# Mutating a minibinder against a DUF1499 protein

The target is a DUF1499 domain-containing protein from Paludibaculum.

Target sequence: MLCPALLLLAALPAKPAGHCDSNPETAWCQAKTIFICARSGFMREAELERAIIQKPEFAKTGLVITRTQKDADLVLEVRRKPFTSQFTISVIDRRRQLLLGSDRSNSIGGHIEPKLANDFVRMLRANR

Starting binder: DREIERLFRELRRFRRRYPEYNIDDAALLYARELKRNEPGFSDRDARRFLREFARRYGMSDFDFRFMLRNL

Predicted complex (target, then binder):
């Protein structure tokens, strides 16, 4: 009969525990695909996609951007407050329709896509 | 003036085809469409149209300049 101490010693991690090591069943950690949904003419969806793909934090997640929303595990939704430069970026569990995270950024006179990519990566870092 | 009023009528028609856009998104997208597809409609014409849009909708100078940077 194995004693509890032997099980504890066998479970010691070889590296620092990540968020998904502690919470592997969360939507953040189970997701494999993401669909980007930008609903504004005040930004370019392709530029946001490019800004996200270039982030090391995104690359290490193994997430794959899908062009088909119905196949996505996560939806990255971008909305803009009308008549402003204020954008909201949201991460949604597509199947459950649950908001997993949200952040807000204003443009300071430049294009908003790099700031939104940073907001998303911050959410990834906090949850994966 | 008649040309500006025509553009605003066409903008409202354009937006009805794309109900997911707010009217300011639609104005920007319509101005781009005109630049791309209408012979003789210049970047300057698009900026004039959007300036009148901004005036009618009470947009701040900052928000108008942000709109123009996305044209």
């Amino acid at each position: 009969m194995l004693c509890p101490a032997l099980l504890l010693l066998a479970a010691l991690p070889a590296k620092p525990a990540g968020h998904c090591d502690s919470n592997p069943e969360t939507a953040w950690c189970q997701a494999k695909t993401i669909f980007i949904c930008a609903r504004s003419g005040f930004m370019r969806e392709a530029e946001l996609e490019r800004a996200i793909i270039q982030k090391p934090e995104f690359a290490k997640t193994g997430l794959v951007i899908t062009r088909t929303q119905k196949d996505a595990d996560l939806v990255l939704e971008v909305r803009r407050k009308p008549f402003t430069s204020q954008f909201t970026i949201s991460v949604i569990d597509r199947r459950r329709q649950l908001l997993l995270g949200s952040d807000r950024s204003n443009s300071i006179g430049g294009h908003i896509e790099p700031k939104l990519a940073n907001d998303f990566v911050r959410m990834l870092r906090a949850n994966r | 003036d008649r040309e500006i009023e025509r553009l605003f009528r066409e903008l409202r028609r354009f937006r009805r085809r794309y109900p997911e856009y707010n009217i300011d998104d639609a104005a920007l997208l319509y101005a781009r469409e005109l630049k791309r597809n209408e012979p003789g409609f210049s970047d300057r014409d698009a900026r004039r149209f959007l300036r009148e849009f901004a005036r009618r909708y009470g947009m701040s100078d900052f928000d108008f300049r942000f709109m123009l940077r996305n044209l």

All structures and binding changes described here come from computation, and none has been checked by experiment.

## Round 1: R32E and F66H

With R32E and F66H, predicted affinity falls sharply from that of the starting design, the first incumbent. The binder's Arg32 hydrogen-bonds to the backbone of target Gly41, and its Phe66 lies against target Phe42, Ser85, Phe87 and Ser107. Glutamate cannot donate that bond, and histidine is smaller and more polar than phenylalanine. Either could matter, but the variant cannot be placed reliably enough to tell.

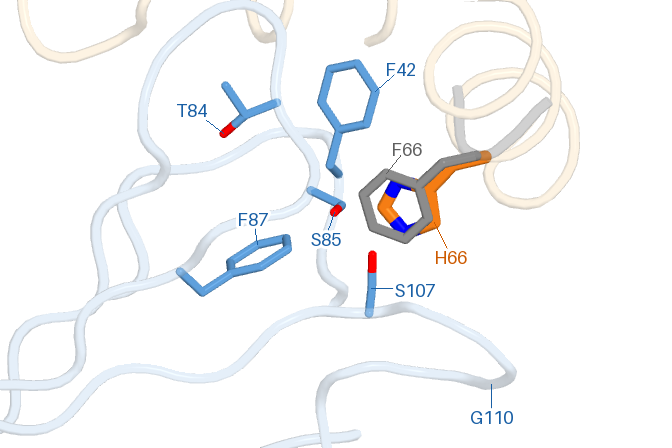
F66H near target Phe42, Ser85, Phe87 and Ser107, with the old side chain gray, the new one orange and target residues blue. In every panel, a dashed line is a polar contact in that particular model; the text follows the consensus of the predictions, so the two can differ.

## Round 2: D24E and N70K

The pair D24E and N70K is predicted to impair binding severely. Asp24, in binder helix 2, forms a salt bridge with target Arg80 and a hydrogen bond to the backbone of target Phe83. Glutamate keeps the charge, but its extra carbon may spoil that geometry. Lysine meanwhile puts a charge where binder Asn70 touched target Phe42.

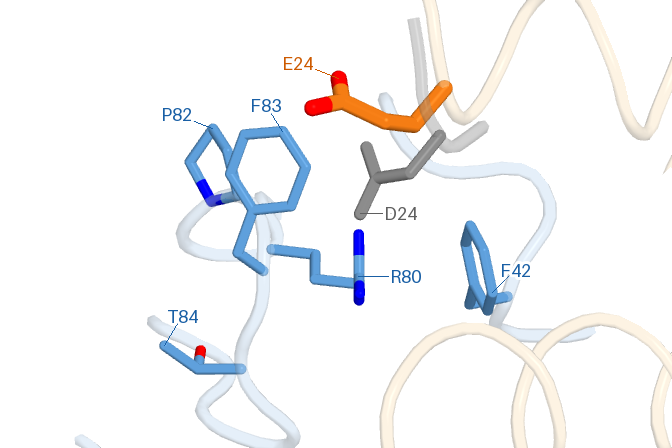
D24E beside target Phe42, Arg80, Pro82 and Phe83.

## Round 3: F66L and R69V

F66L with R69V, both in helix 4, leaves predicted affinity about level, and the incumbent stays. Leu66 reaches the same target residues as phenylalanine did, suggesting that an aromatic ring is optional here. Val69 gives up arginine's hydrogen bond to the backbone of target Gly109 and touches Gly110 instead.

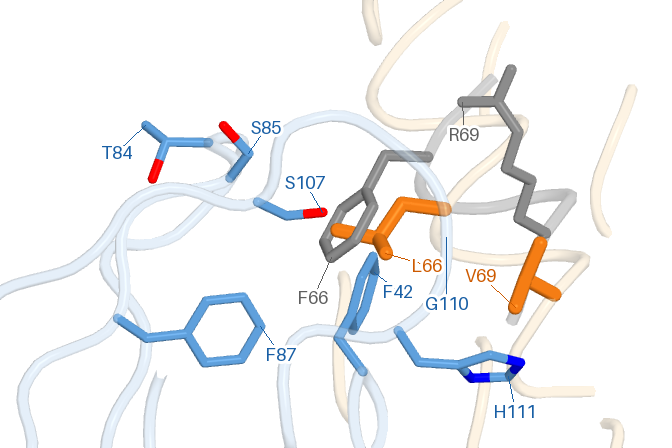
F66L and R69V with target Phe42, Phe87, Ser107 and Gly110.

## Round 4: D25H and L28M

Carrying D25H and L28M, the binder is far less likely to bind, by the model. Its Asp25 hydrogen-bonds to target Ser40 and the Gly41 backbone while pairing with Arg80, a network histidine is unlikely to reproduce. Methionine may also fit less well than binder Leu28 against target Gly41 and Phe42.

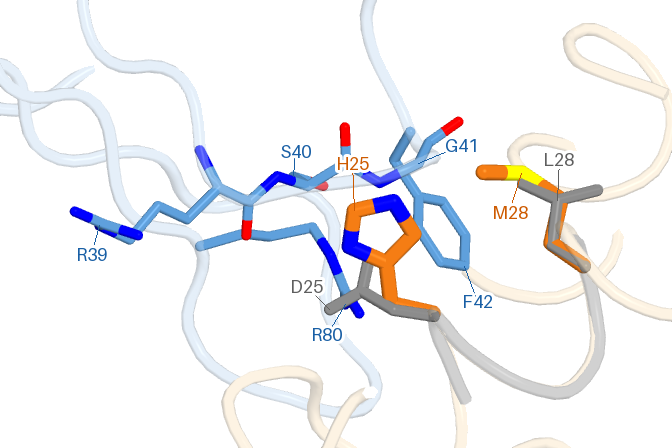
D25H and L28M, overlaid on the earlier design's pose, near target Ser40, Gly41, Phe42 and Arg80.

## Round 5: D24E and R32S

D24E returns alongside R32S, and the variant scores far below the incumbent. Binder Ser32 is probably too short to reach the target's Gly41 backbone as arginine did. A second large drop with Glu24 casts suspicion on the longer acid, though it is never tested alone.

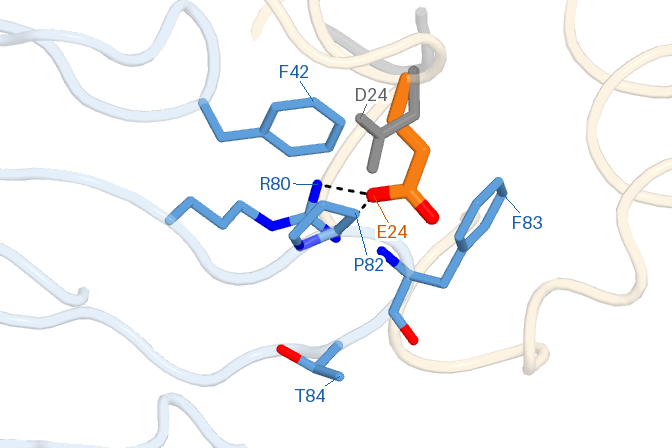
D24E among target Phe42, Arg80, Phe83 and Thr84.

## Round 6: A26V and F66Y

Predicted affinity increases with A26V and F66Y, and this variant becomes the incumbent. Binder position 26 makes no lasting target contact with either side chain. Tyr66 keeps its ring against target Phe42 and Ser85, trades Phe87 for Thr84, and hydrogen-bonds to Ser107. Elsewhere, binder Asn22 gains a hydrogen bond to the target's Arg80 backbone, while binder Arg69 loses its bond to Gly109. Tyrosine's hydroxyl is a plausible source of the gain, although valine could contribute indirectly.

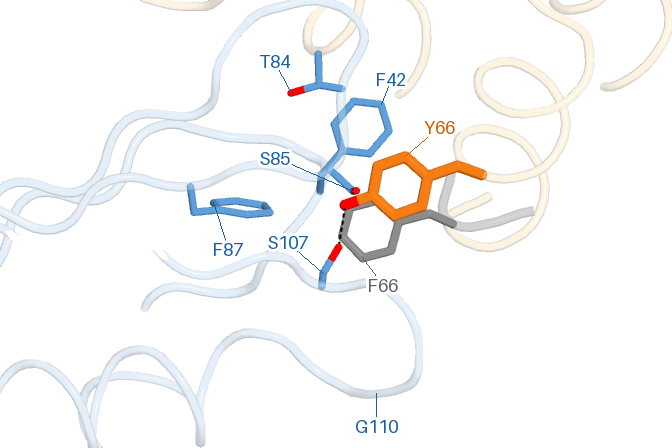
F66Y with target Phe42, Thr84, Ser85, Phe87 and Ser107.

## Round 7: D25Y and L28F

Introducing D25Y and L28F sends predicted affinity steeply down, and no dependable complex emerges. The binder loses the Asp25 charge that pairs with target Arg80. The added rings may also crowd the target's Ser40–Phe42 loop, which aspartate and leucine already contact.

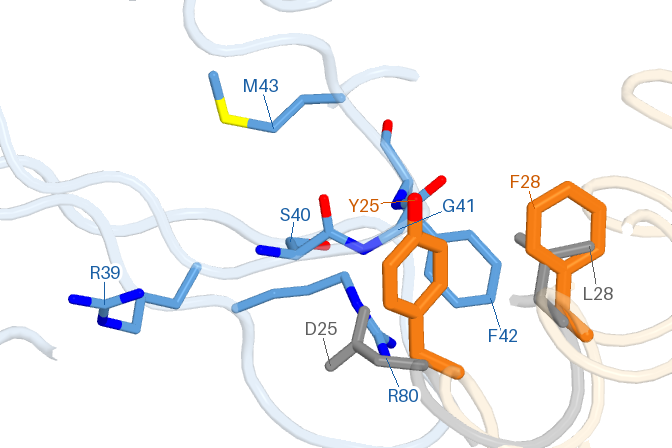
D25Y and L28F, superimposed on the earlier design's pose, beside target Ser40, Gly41, Phe42 and Arg80.

## Round 8: Y21D and D25L

Y21D together with D25L scores well below the incumbent. Binder Tyr21, in a loop, rests against target Arg39 and Ser40, and aspartate offers much less surface there. Leu25 can make neither hydrogen bonds nor a salt bridge with its side chain. Moving the acid to position 21 apparently does not compensate.

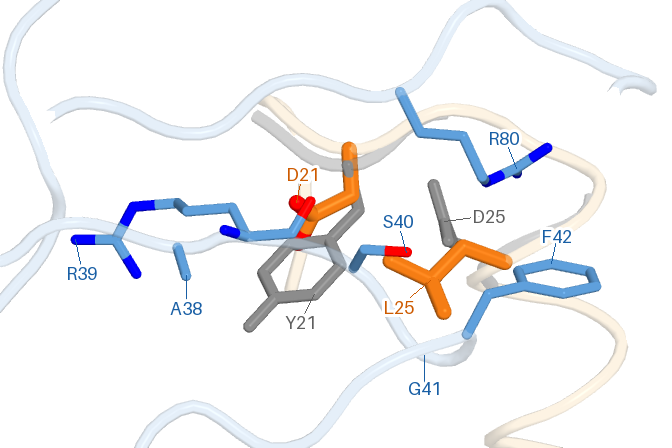
Y21D and D25L, placed on the earlier design's pose, near target Arg39, Ser40 and Arg80.

## Round 9: L29H and F53A

The model finds binding much less likely after L29H and F53A. Binder Leu29 covers target Gly41, while Phe53, in binder helix 3, meets target Phe83. Alanine removes that aromatic partner and may loosen the binder's own fold, though histidine's share of the loss is unknown.

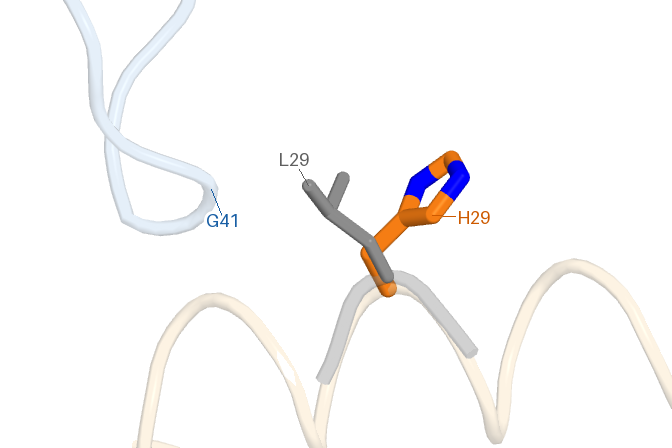
L29H, laid over the earlier design's pose, next to target Gly41.

## Round 10: Y66F and M67L

The combination of Y66F and M67L is predicted to impair binding. Binder Leu67 touches target Phe42 as methionine did. Phe66 keeps tyrosine's neighbors but loses the hydrogen bond to target Ser107. This supports a role for the hydroxyl without proving it, since two residues change.

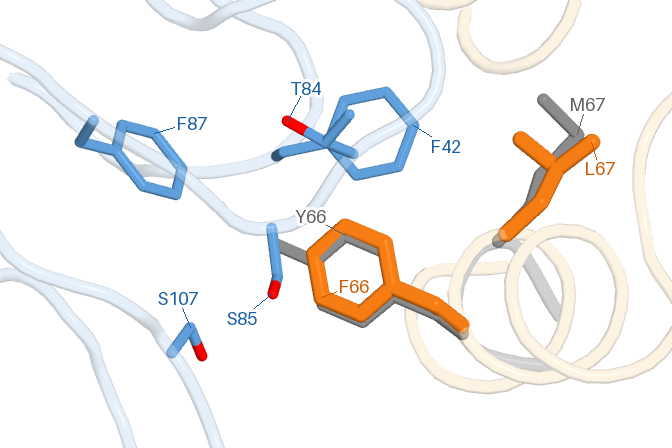
Y66F and M67L with target Phe42, Thr84, Ser85 and Ser107.

## Round 11: Y66E and N70I

Predicted affinity decreases greatly with Y66E and N70I. Both binder positions contact target Phe42, and glutamate replaces a ring with a charge that is probably costly to bury there. Isoleucine seems a reasonable neighbor for phenylalanine, but its own effect cannot be separated.

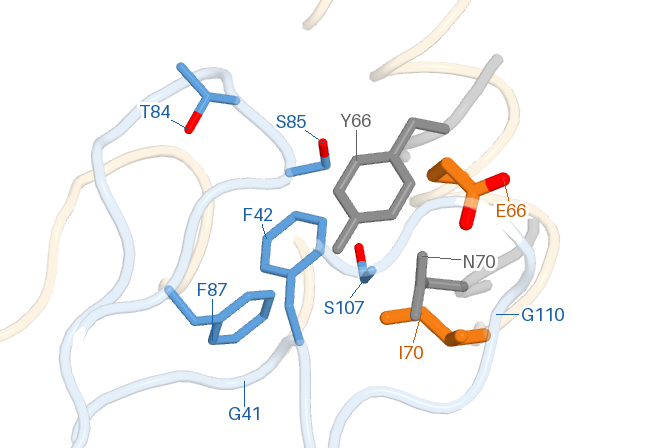
Y66E and N70I near target Phe42, Ser85 and Ser107.

## Round 12: E20I and D24Y

E20I plus D24Y makes the design far less likely to bind, by the model. In the incumbent, binder Glu20 forms a salt bridge with target Arg39, and Asp24 with Arg80. Neither replacement is charged, so the likely cost is the loss of these pairings.

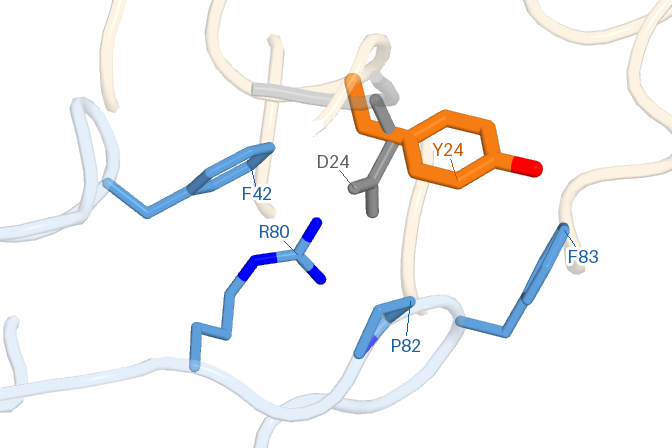
D24Y beside target Phe42, Arg80, Pro82 and Phe83.

## Round 13: D25N and F53L

With D25N and F53L, the variant scores far below the incumbent. Asparagine keeps aspartate's shape but lacks the charge for target Arg80, and leucine offers target Phe83 a smaller, nonaromatic surface. Even these conservative mutations leave the binding pose uncertain, suggesting that at least one position is exacting.

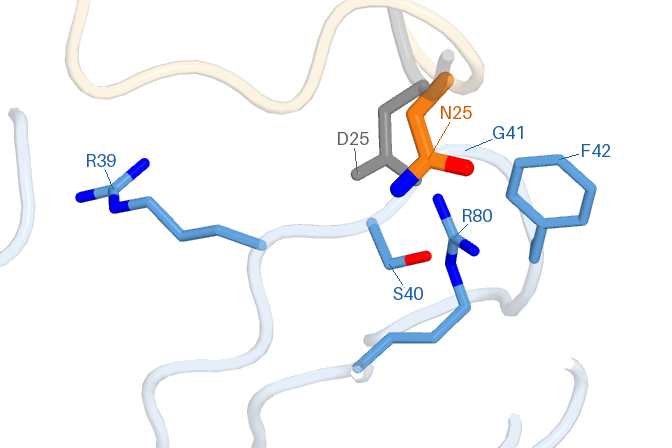
D25N, overlaid on the earlier design's pose, with target Ser40, Gly41 and Arg80.

## Round 14: M59K and Y66R

A large drop in predicted affinity follows M59K and Y66R. Binder Met59, in a loop, lies against target Phe83, and Tyr66 against Phe42. Both mutations bring positive charge to greasy contacts on a target face already bearing several arginines, which probably disfavors association.

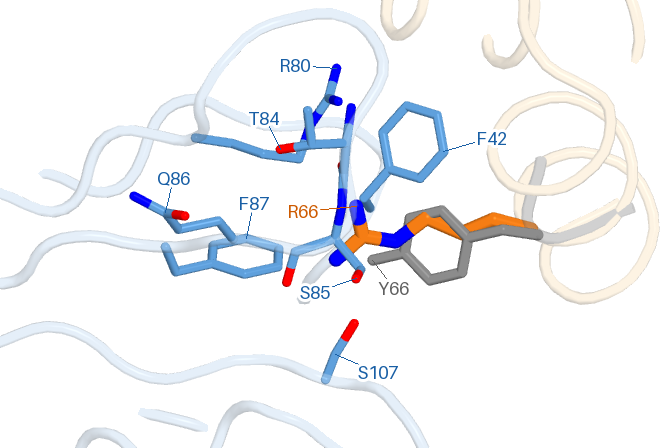
Y66R, superimposed on the earlier design's pose, near target Phe42, Arg80, Ser85 and Ser107.

## Round 15: N22Q and D24M

N22Q and D24M are predicted to impair binding heavily. Binder Asn22 hydrogen-bonds to the backbone of target Arg80 and touches Pro82, and the longer glutamine may overshoot. Met24 cannot replace aspartate's salt bridge to Arg80.

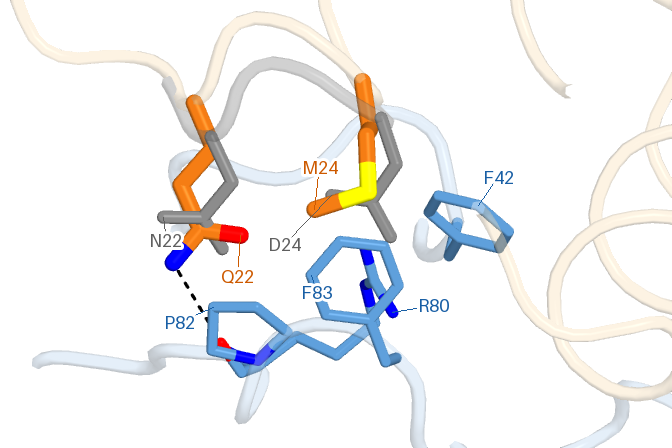
N22Q and D24M with target Arg80, Pro82 and Phe83.

## Round 16: Y57N and D63F

The variant with Y57N and D63F scores far above the incumbent and takes its place. Binder Asp63 only grazed target Phe83 and Thr84, whereas Phe63 settles against both and also reaches Phe42. Binder Asn57 still touches Phe83, and Tyr66 loses contact with target Thr84. Replacing a little-used charge with a ring beside the target's phenylalanines is the likeliest explanation, though neither mutation is tested alone.

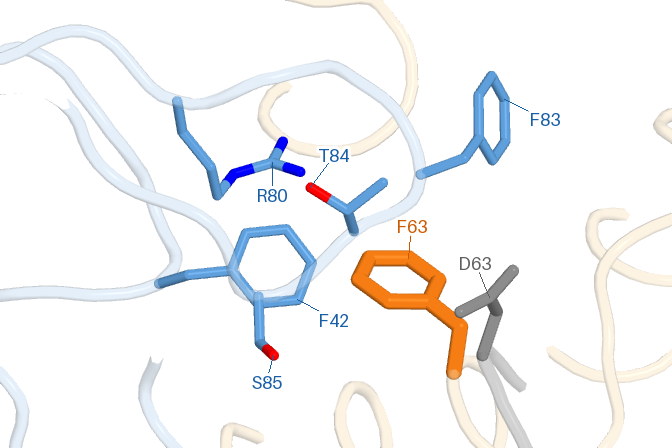
D63F among target Phe42, Phe83 and Thr84.

## Round 17: L29Y and F63L

After L29Y and F63L, predicted affinity decreases, so the incumbent stands. Binder Tyr29 adds a hydrogen bond to the target's Gly41 backbone, and Leu63 keeps phenylalanine's neighbors. However, binder Tyr66 loses target Phe42 while gaining Phe87 and Gly110, and binder Tyr21 loses Ser40. Leucine may fill its space less fully, or Tyr29 may shift the fit.

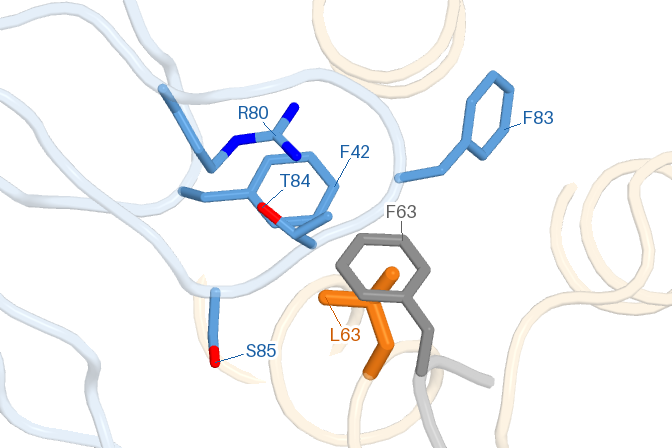
F63L beside target Phe42, Phe83 and Thr84.

## What this target wants from a binder

The best design comes from round 16. It carries A26V, Y57N, D63F and F66Y, and its predicted affinity is far above that of the start.

Final binder: DREIERLFRELRRFRRRYPEYNIDDVALLYARELKRNEPGFSDRDARRFLREFARRNGMSDFFFRYMLRNL

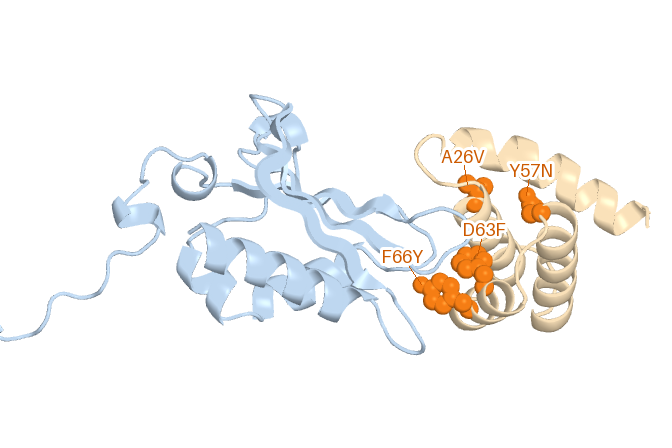
The final complex, with the target pale blue, the binder pale orange and side chains that differ from the start as orange spheres.

Because mutations came in pairs, the preferences at single positions are inferences. The predictions favor short acids at binder positions 24 and 25, where Asp24 and Asp25 pair with target Arg80 and hydrogen-bond to the neighboring loops. Every variant altering either is predicted to bind far more weakly, even with glutamate at 24 or asparagine at 25. Binder Glu20, Tyr21, Asn22 and Arg32 supply the surrounding contacts.

They also favor hydrophobic cover for target Phe42 and Phe83. Binder Leu28 and Met67 meet the first, Ile23, Phe53 and Met59 meet the second, and Phe63 spans both. At binder position 66, tyrosine beside target Ser107 appears best, with phenylalanine and leucine workable. Positions 57 and 69 look more tolerant.

The changes to avoid, by the model, are replacing either aspartate, shrinking Phe53, and putting histidine at 66 or a charge at 59 or 66.